Student: What surface of bacterial arsenate reductase does this 70-residue minibinder cover?

The target sequence is: MGLKIYHNPRCSKSRQALVILTEAGVDFDIVEYLKTGLSIGELEDLATKIGGDVRAMMRAGEGIYKELQLENESDDTALIKAMAENPILLERPLVSDGKMALVCRPPELAERFFD

The starting binder is: GEEDDDENEKEEERIIRRRARRLLRILPRMMKDGDDPDKIRKFAERVYVIAAETGDEEAFRAFLRIAEAQ

Tutor: Its first and second helices cover a target helix bearing Leu18, Val19 and Thr22, along with neighboring strands and loops. Polar target residues such as His7, Lys13, Glu23 and Asp27 border that patch. All structures and binding outcomes here are computed, not measured. Each round makes substitutions in the best binder so far, the parent sequence.

Student: Should Glu12 to Trp, Leu23 to Ile and Glu53 to Ile together bind worse than the starting design?

Tutor: Yes, far worse in the prediction. The parent's Glu12 hydrogen-bonds to target Ser12 and Gln16 and pairs with Lys13. Its Leu23 rests on target Thr22 and Glu23, and its Glu53 hydrogen-bonds to target His7. The variant has no reliable placement, and no one substitution can be blamed.

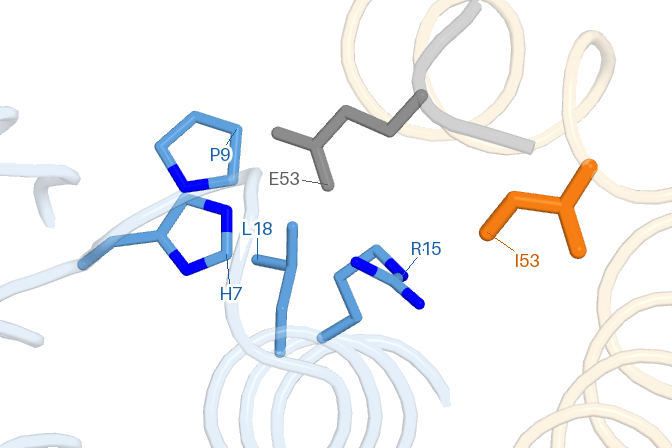
Glu53 to Ile, overlaid on the earlier pose, with the old side chain gray, the new one orange, and target His7, Pro9, Arg15 and Leu18 blue. Here and below, any dashes link polar atoms that lie close in one sampled model; the text follows the consensus of the predictions, so the two can differ.

Student: Does Leu23 to Gln cost us anything?

Tutor: Yes, much of the predicted binding is lost. Leucine lies against target Thr22 and Glu23, while with glutamine the binder finds no convincing position. A polar amide probably substitutes poorly for that nonpolar packing.

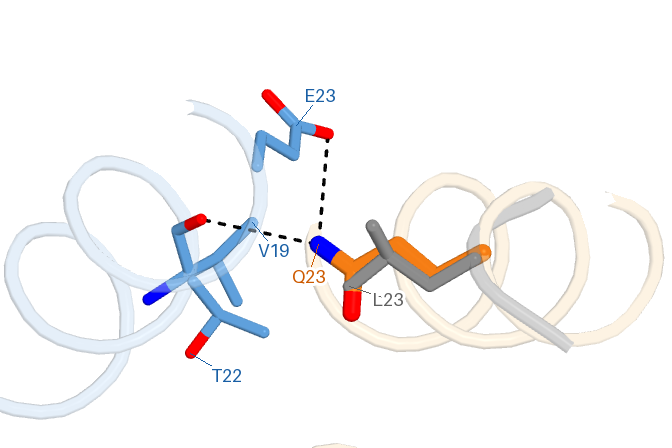
Leu23 to Gln, beside target Val19, Thr22 and Glu23.

Student: True or false: combining Glu12 to Gln, Arg19 to Leu and Phe43 to Tyr weakens binding.

Tutor: True, it is expected to bind far less tightly. The charges that pair with target Lys13 and Glu23 disappear, and the ring against target Thr22 gains a hydroxyl. No dependable complex emerges, and any of these could contribute.

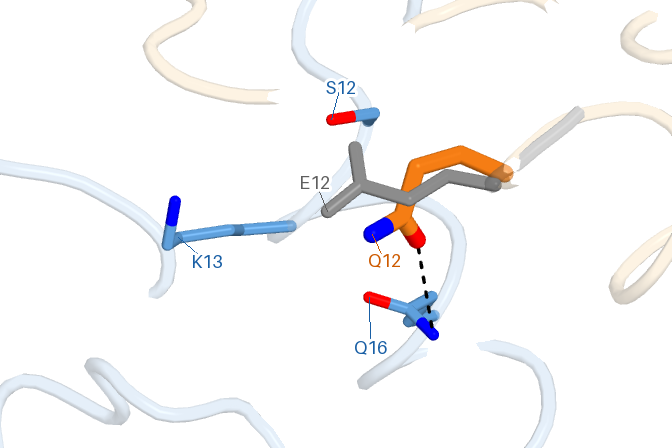
Glu12 to Gln, near target Ser12, Lys13 and Gln16.

Student: Is Glu12 to Trp alone a downgrade?

Tutor: Yes, a predicted downgrade. Tryptophan still leans on target Gln16, but the hydrogen bonds to Ser12 and Gln16 and the salt bridge to Lys13 are gone. Bulk apparently cannot replace a carboxylate at this polar spot.

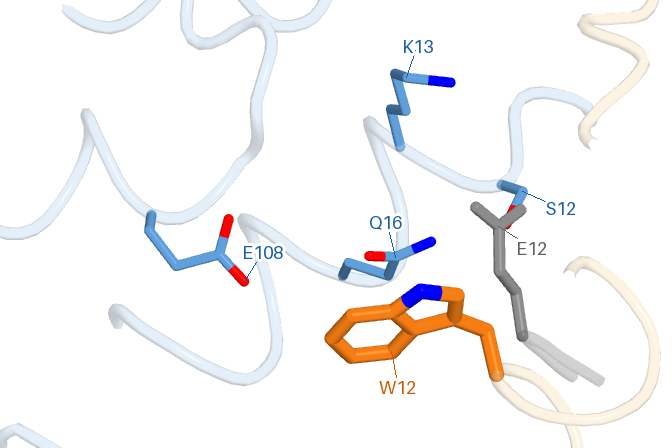
Glu12 to Trp, with target Ser12, Lys13, Gln16 and Glu108.

Student: Should Ile50 to Lys bind worse than the parent sequence?

Tutor: Yes, it is modelled as far worse. Isoleucine nestles among target Leu18, Val19 and Thr22, and the lysine variant cannot be placed with confidence. Burying a charge on this largely hydrophobic patch is the likely problem.

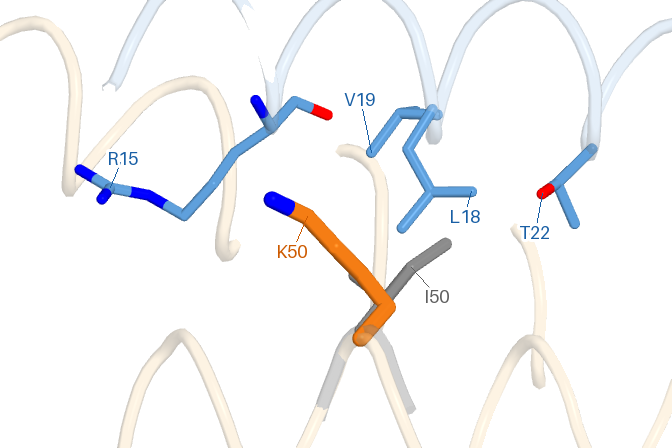
Ile50 to Lys, facing target Arg15, Leu18, Val19 and Thr22.

Student: Is there a cost to Asp4 to Leu, Lys42 to Ile and Ile50 to Ala?

Tutor: Yes, a large loss of predicted binding. The binder's Asp4 only grazes target Arg59, but its Lys42 forms a salt bridge with target Asp27, and alanine is much smaller than the isoleucine on the hydrophobic patch. Lost charge pairing and packing are plausible causes, though the variant's position is too uncertain to tell.

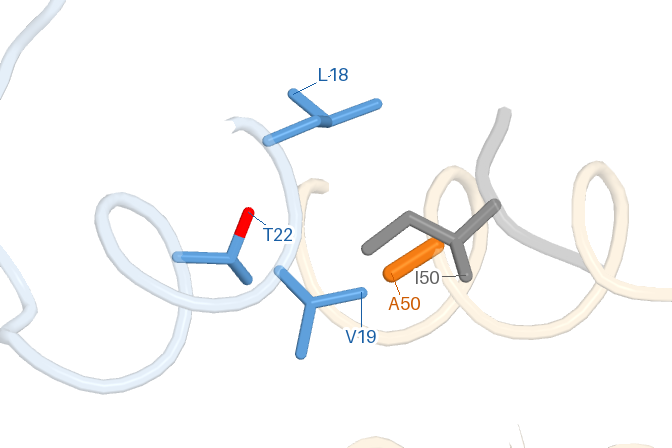
Ile50 to Ala, opposite target Leu18, Val19 and Thr22.

Student: True or false: Glu53 to Thr binds less tightly than the parent sequence.

Tutor: True, as computed. Threonine keeps contact with target Pro9 but loses the hydrogen bond to His7, which may explain the decline. The binder's Arg46 also leaves target Thr22 and Ile30 for Asp27 and the Val26 backbone, while binder Val49 picks up target Ile30.

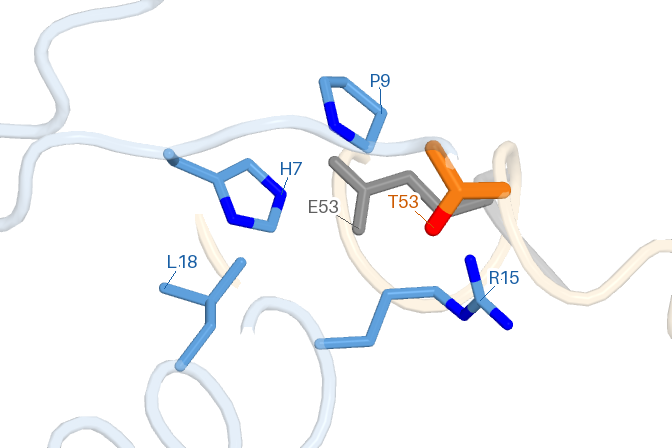
Glu53 to Thr, near target His7, Pro9, Arg15 and Leu18.

Student: Would Glu2 to Arg, Glu12 to Gly and Arg19 to Phe count as a downgrade?

Tutor: Yes, a steep one by prediction. The binder's Glu2 has no lasting contact, but the other substitutions remove the partners of target Lys13 and Glu23, and glycine may loosen the helix. There is no trustworthy arrangement to inspect, and the starting design remains the parent.

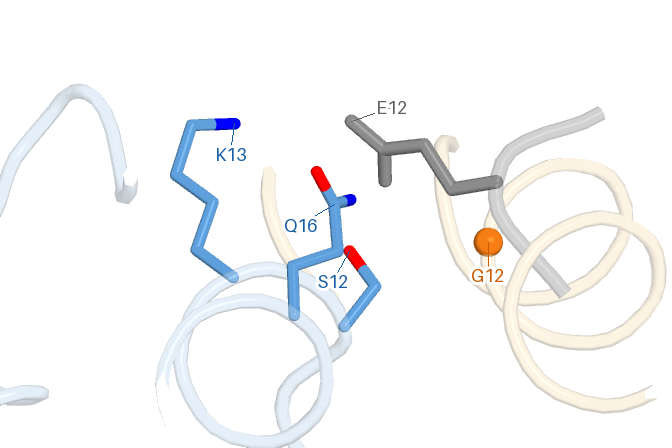
Glu12 to Gly, beside target Ser12, Lys13 and Gln16.

Student: Should we expect Arg46 to Lys to bind worse?

Tutor: No, it is predicted to bind better, and it joins the parent sequence. Like arginine, lysine lies across target Thr22, Phe28 and Ile30 and hydrogen-bonds to the Phe28 backbone. Binder Val49 now reaches target Ile30, perhaps because lysine is slimmer. That contact also appears with Glu53 to Thr, so it cannot guarantee a gain.

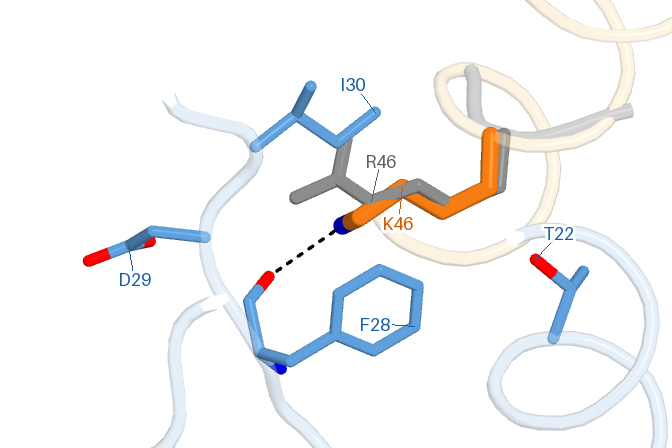
Arg46 to Lys, against target Thr22, Phe28, Asp29 and Ile30.

Student: Do Glu12 to Gln, Arg19 to Glu and Leu23 to Tyr cost us binding?

Tutor: Yes, predicted binding falls sharply. Glutamine cannot form the salt bridge to target Lys13, glutamate would face target Glu23 with a like charge, and tyrosine may crowd target Thr22. These are inferences from the parent, since the variant settles into no clear position.

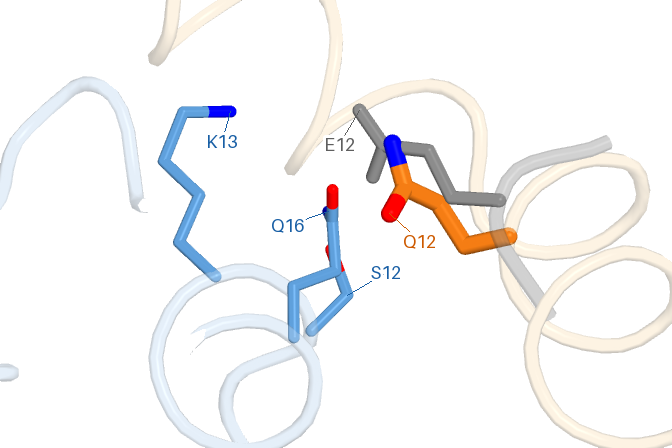
Glu12 to Gln, overlaid on the earlier pose, with target Ser12, Lys13 and Gln16.

Student: True or false: Ile16 to Val, Arg22 to Leu and Lys46 to Tyr give looser binding.

Tutor: True, modelled binding is weaker. The binder sits differently: its residue 46 leaves the site around target Phe28 for Pro106, Glu108 and Leu109. Its residue 22 trades a salt bridge with target Glu23 for packing on the target's own Ile50 and Asp53, and its residue 16 loses target Arg15 and Gln16. The new contacts seem not to repay the old.

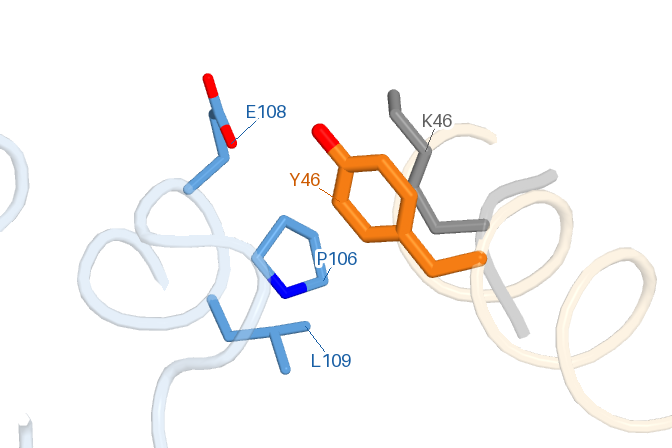
Lys46 to Tyr, with the old binder overlaid on the new pose, near target Pro106, Glu108 and Leu109.

Student: Should Lys42 to Arg be considered a downgrade?

Tutor: No, the prediction is essentially a lateral move. Both side chains form a salt bridge with target Asp27, and arginine's added packing there brings no evident benefit. The parent sequence keeps lysine.

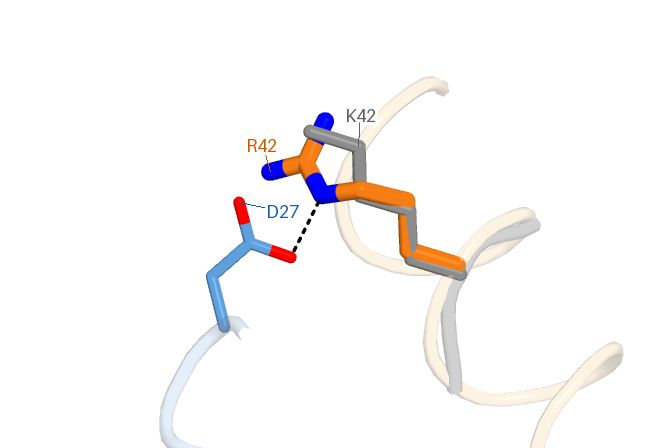
Lys42 to Arg, next to target Asp27.

Student: Should a variant with Arg19 to Gln, Lys42 to Asn and Val49 to Ala bind worse?

Tutor: Yes, it is expected to be far worse. Glutamine still touches target Val19 but loses the salt bridge to Glu23. Asparagine offers target Asp27 a hydrogen bond in place of a charge pair, and alanine falls short of target Ile30. These losses may add up, but their shares are unknown.

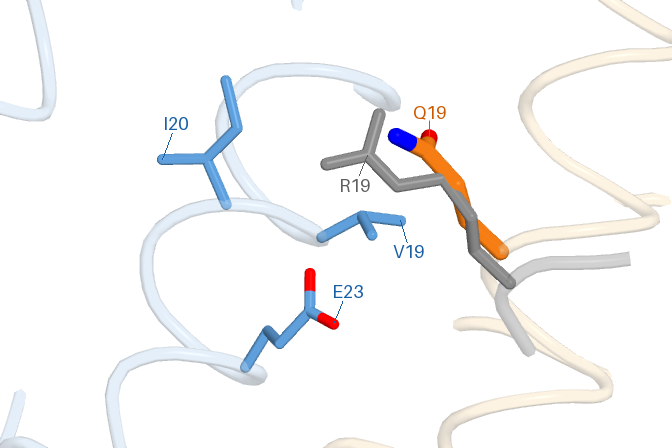
Arg19 to Gln, beside target Val19, Ile20 and Glu23.

Student: Do we lose anything with Glu12 to Arg, Phe43 to Trp and Glu53 to Met?

Tutor: Yes, a great deal of computed binding. Arginine merely brushes target Gln16, tryptophan loses target Thr22, and methionine leaves target His7 and Pro9 for Arg15 and Val19. The binder shifts, gaining some contacts but separating its Lys46 from target Thr22 and its Ile50 from target Val19. The disruption seems to reach the center of the interface.

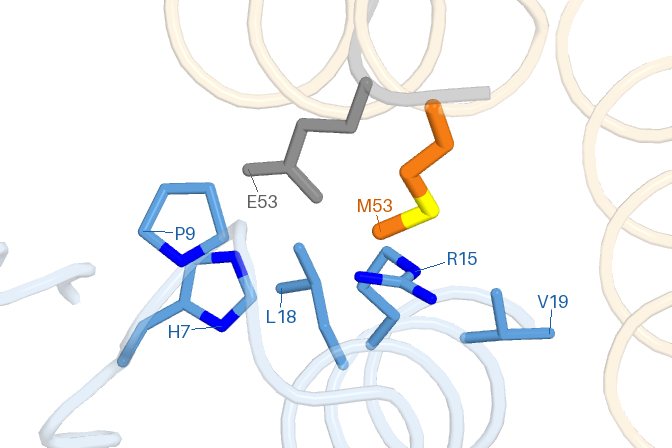
Glu53 to Met, among target His7, Pro9, Arg15, Leu18 and Val19.

Student: True or false: Glu13 to Val, Arg22 to Leu and Ile50 to Val reduce binding.

Tutor: True, by a wide predicted margin. Binder residues 13 and 22 lose their salt bridges to target Arg15 and Glu23, respectively. Binder Val50 keeps target Leu18 and Val19 but misses Thr22. New contacts, including binder Glu9 pairing with target Arg15, apparently fail to compensate.

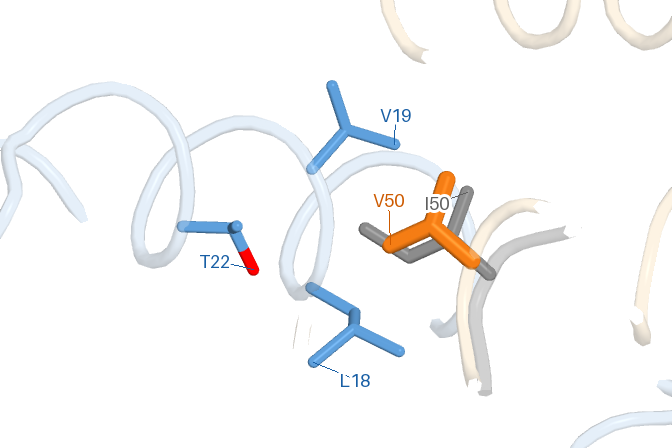
Ile50 to Val, facing target Leu18, Val19 and Thr22.

Student: Are Ile16 to Leu, Ala52 to Arg and Glu53 to Asp a downgrade together?

Tutor: No, a predicted upgrade, and all three enter the parent sequence. Leucine adds target Val19 to the contacts with Arg15 and Gln16. Where alanine has no steady partner, arginine pairs with target Glu32, although near the positive Lys35. Aspartate keeps target His7 and Pro9, touches Arg15, and avoids glutamate's closeness to the negative Glu32. Binder Val49 also gains target Leu18. Packing and charge matching may both help, but no substitution is isolated.

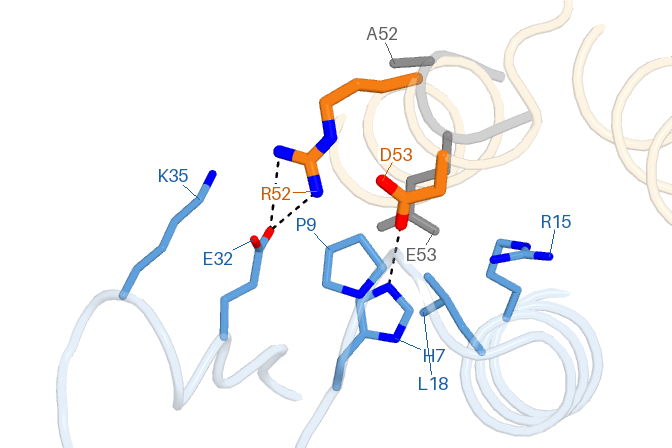
Glu53 to Asp and Ala52 to Arg, with target His7, Pro9, Arg15, Leu18, Glu32 and Lys35.

Student: Should Asp5 to Glu, Ala20 to Gly and Lys42 to Arg bind worse than that parent?

Tutor: No, they are predicted to bind better, and all are kept. Arginine retains the salt bridge to target Asp27, packs against it, and adds a salt bridge to Asp29 and a hydrogen bond to the Phe28 backbone. Binder positions 5 and 20 make no stable target contact before or after. Arginine is a tempting explanation, but alone it makes little difference in the earlier parent, so its surroundings or the other substitutions may matter.

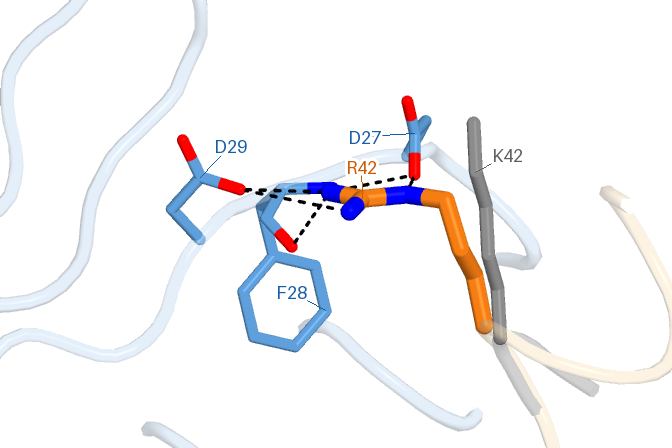
Lys42 to Arg, beside target Asp27, Phe28 and Asp29.

Student: Which design comes out best overall?

Tutor: That one, with far better predicted binding than the start. It carries Asp5 to Glu, Ile16 to Leu, Ala20 to Gly, Lys42 to Arg, Arg46 to Lys, Ala52 to Arg and Glu53 to Asp.

Its sequence is: GEEDEDENEKEEERILRRRGRRLLRILPRMMKDGDDPDKIRRFAEKVYVIARDTGDEEAFRAFLRIAEAQ

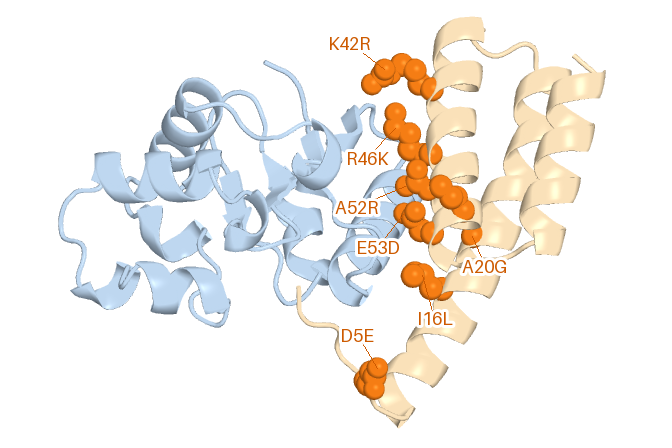
The final complex, with the target pale blue, the binder pale orange, and side chains that differ from the start as orange spheres.

Student: So what does this target want from a binder?

Tutor: The predictions favor a nonpolar center over target Leu18, Val19 and Thr22. Single substitutions support the binder's Ile50 and Leu23, and its Leu16, Phe43 and Val49 pack alongside. At binder position 46, lysine is preferred to arginine, lying along the surface and bonding to the target's Phe28 backbone.

Around that center, they favor matched polar partners: binder Glu12 near target Gln16, and an acid at binder position 53 for target His7. With evidence only from combined substitutions, they also favor binder Glu13 for target Arg15, and positive side chains at binder positions 19, 42 and 52 for target Glu23, Asp27 and Glu32, respectively. They disfavor polar or charged replacements for the central leucine and isoleucine, and combinations that shrink the central side chains or strip away the surrounding salt bridges.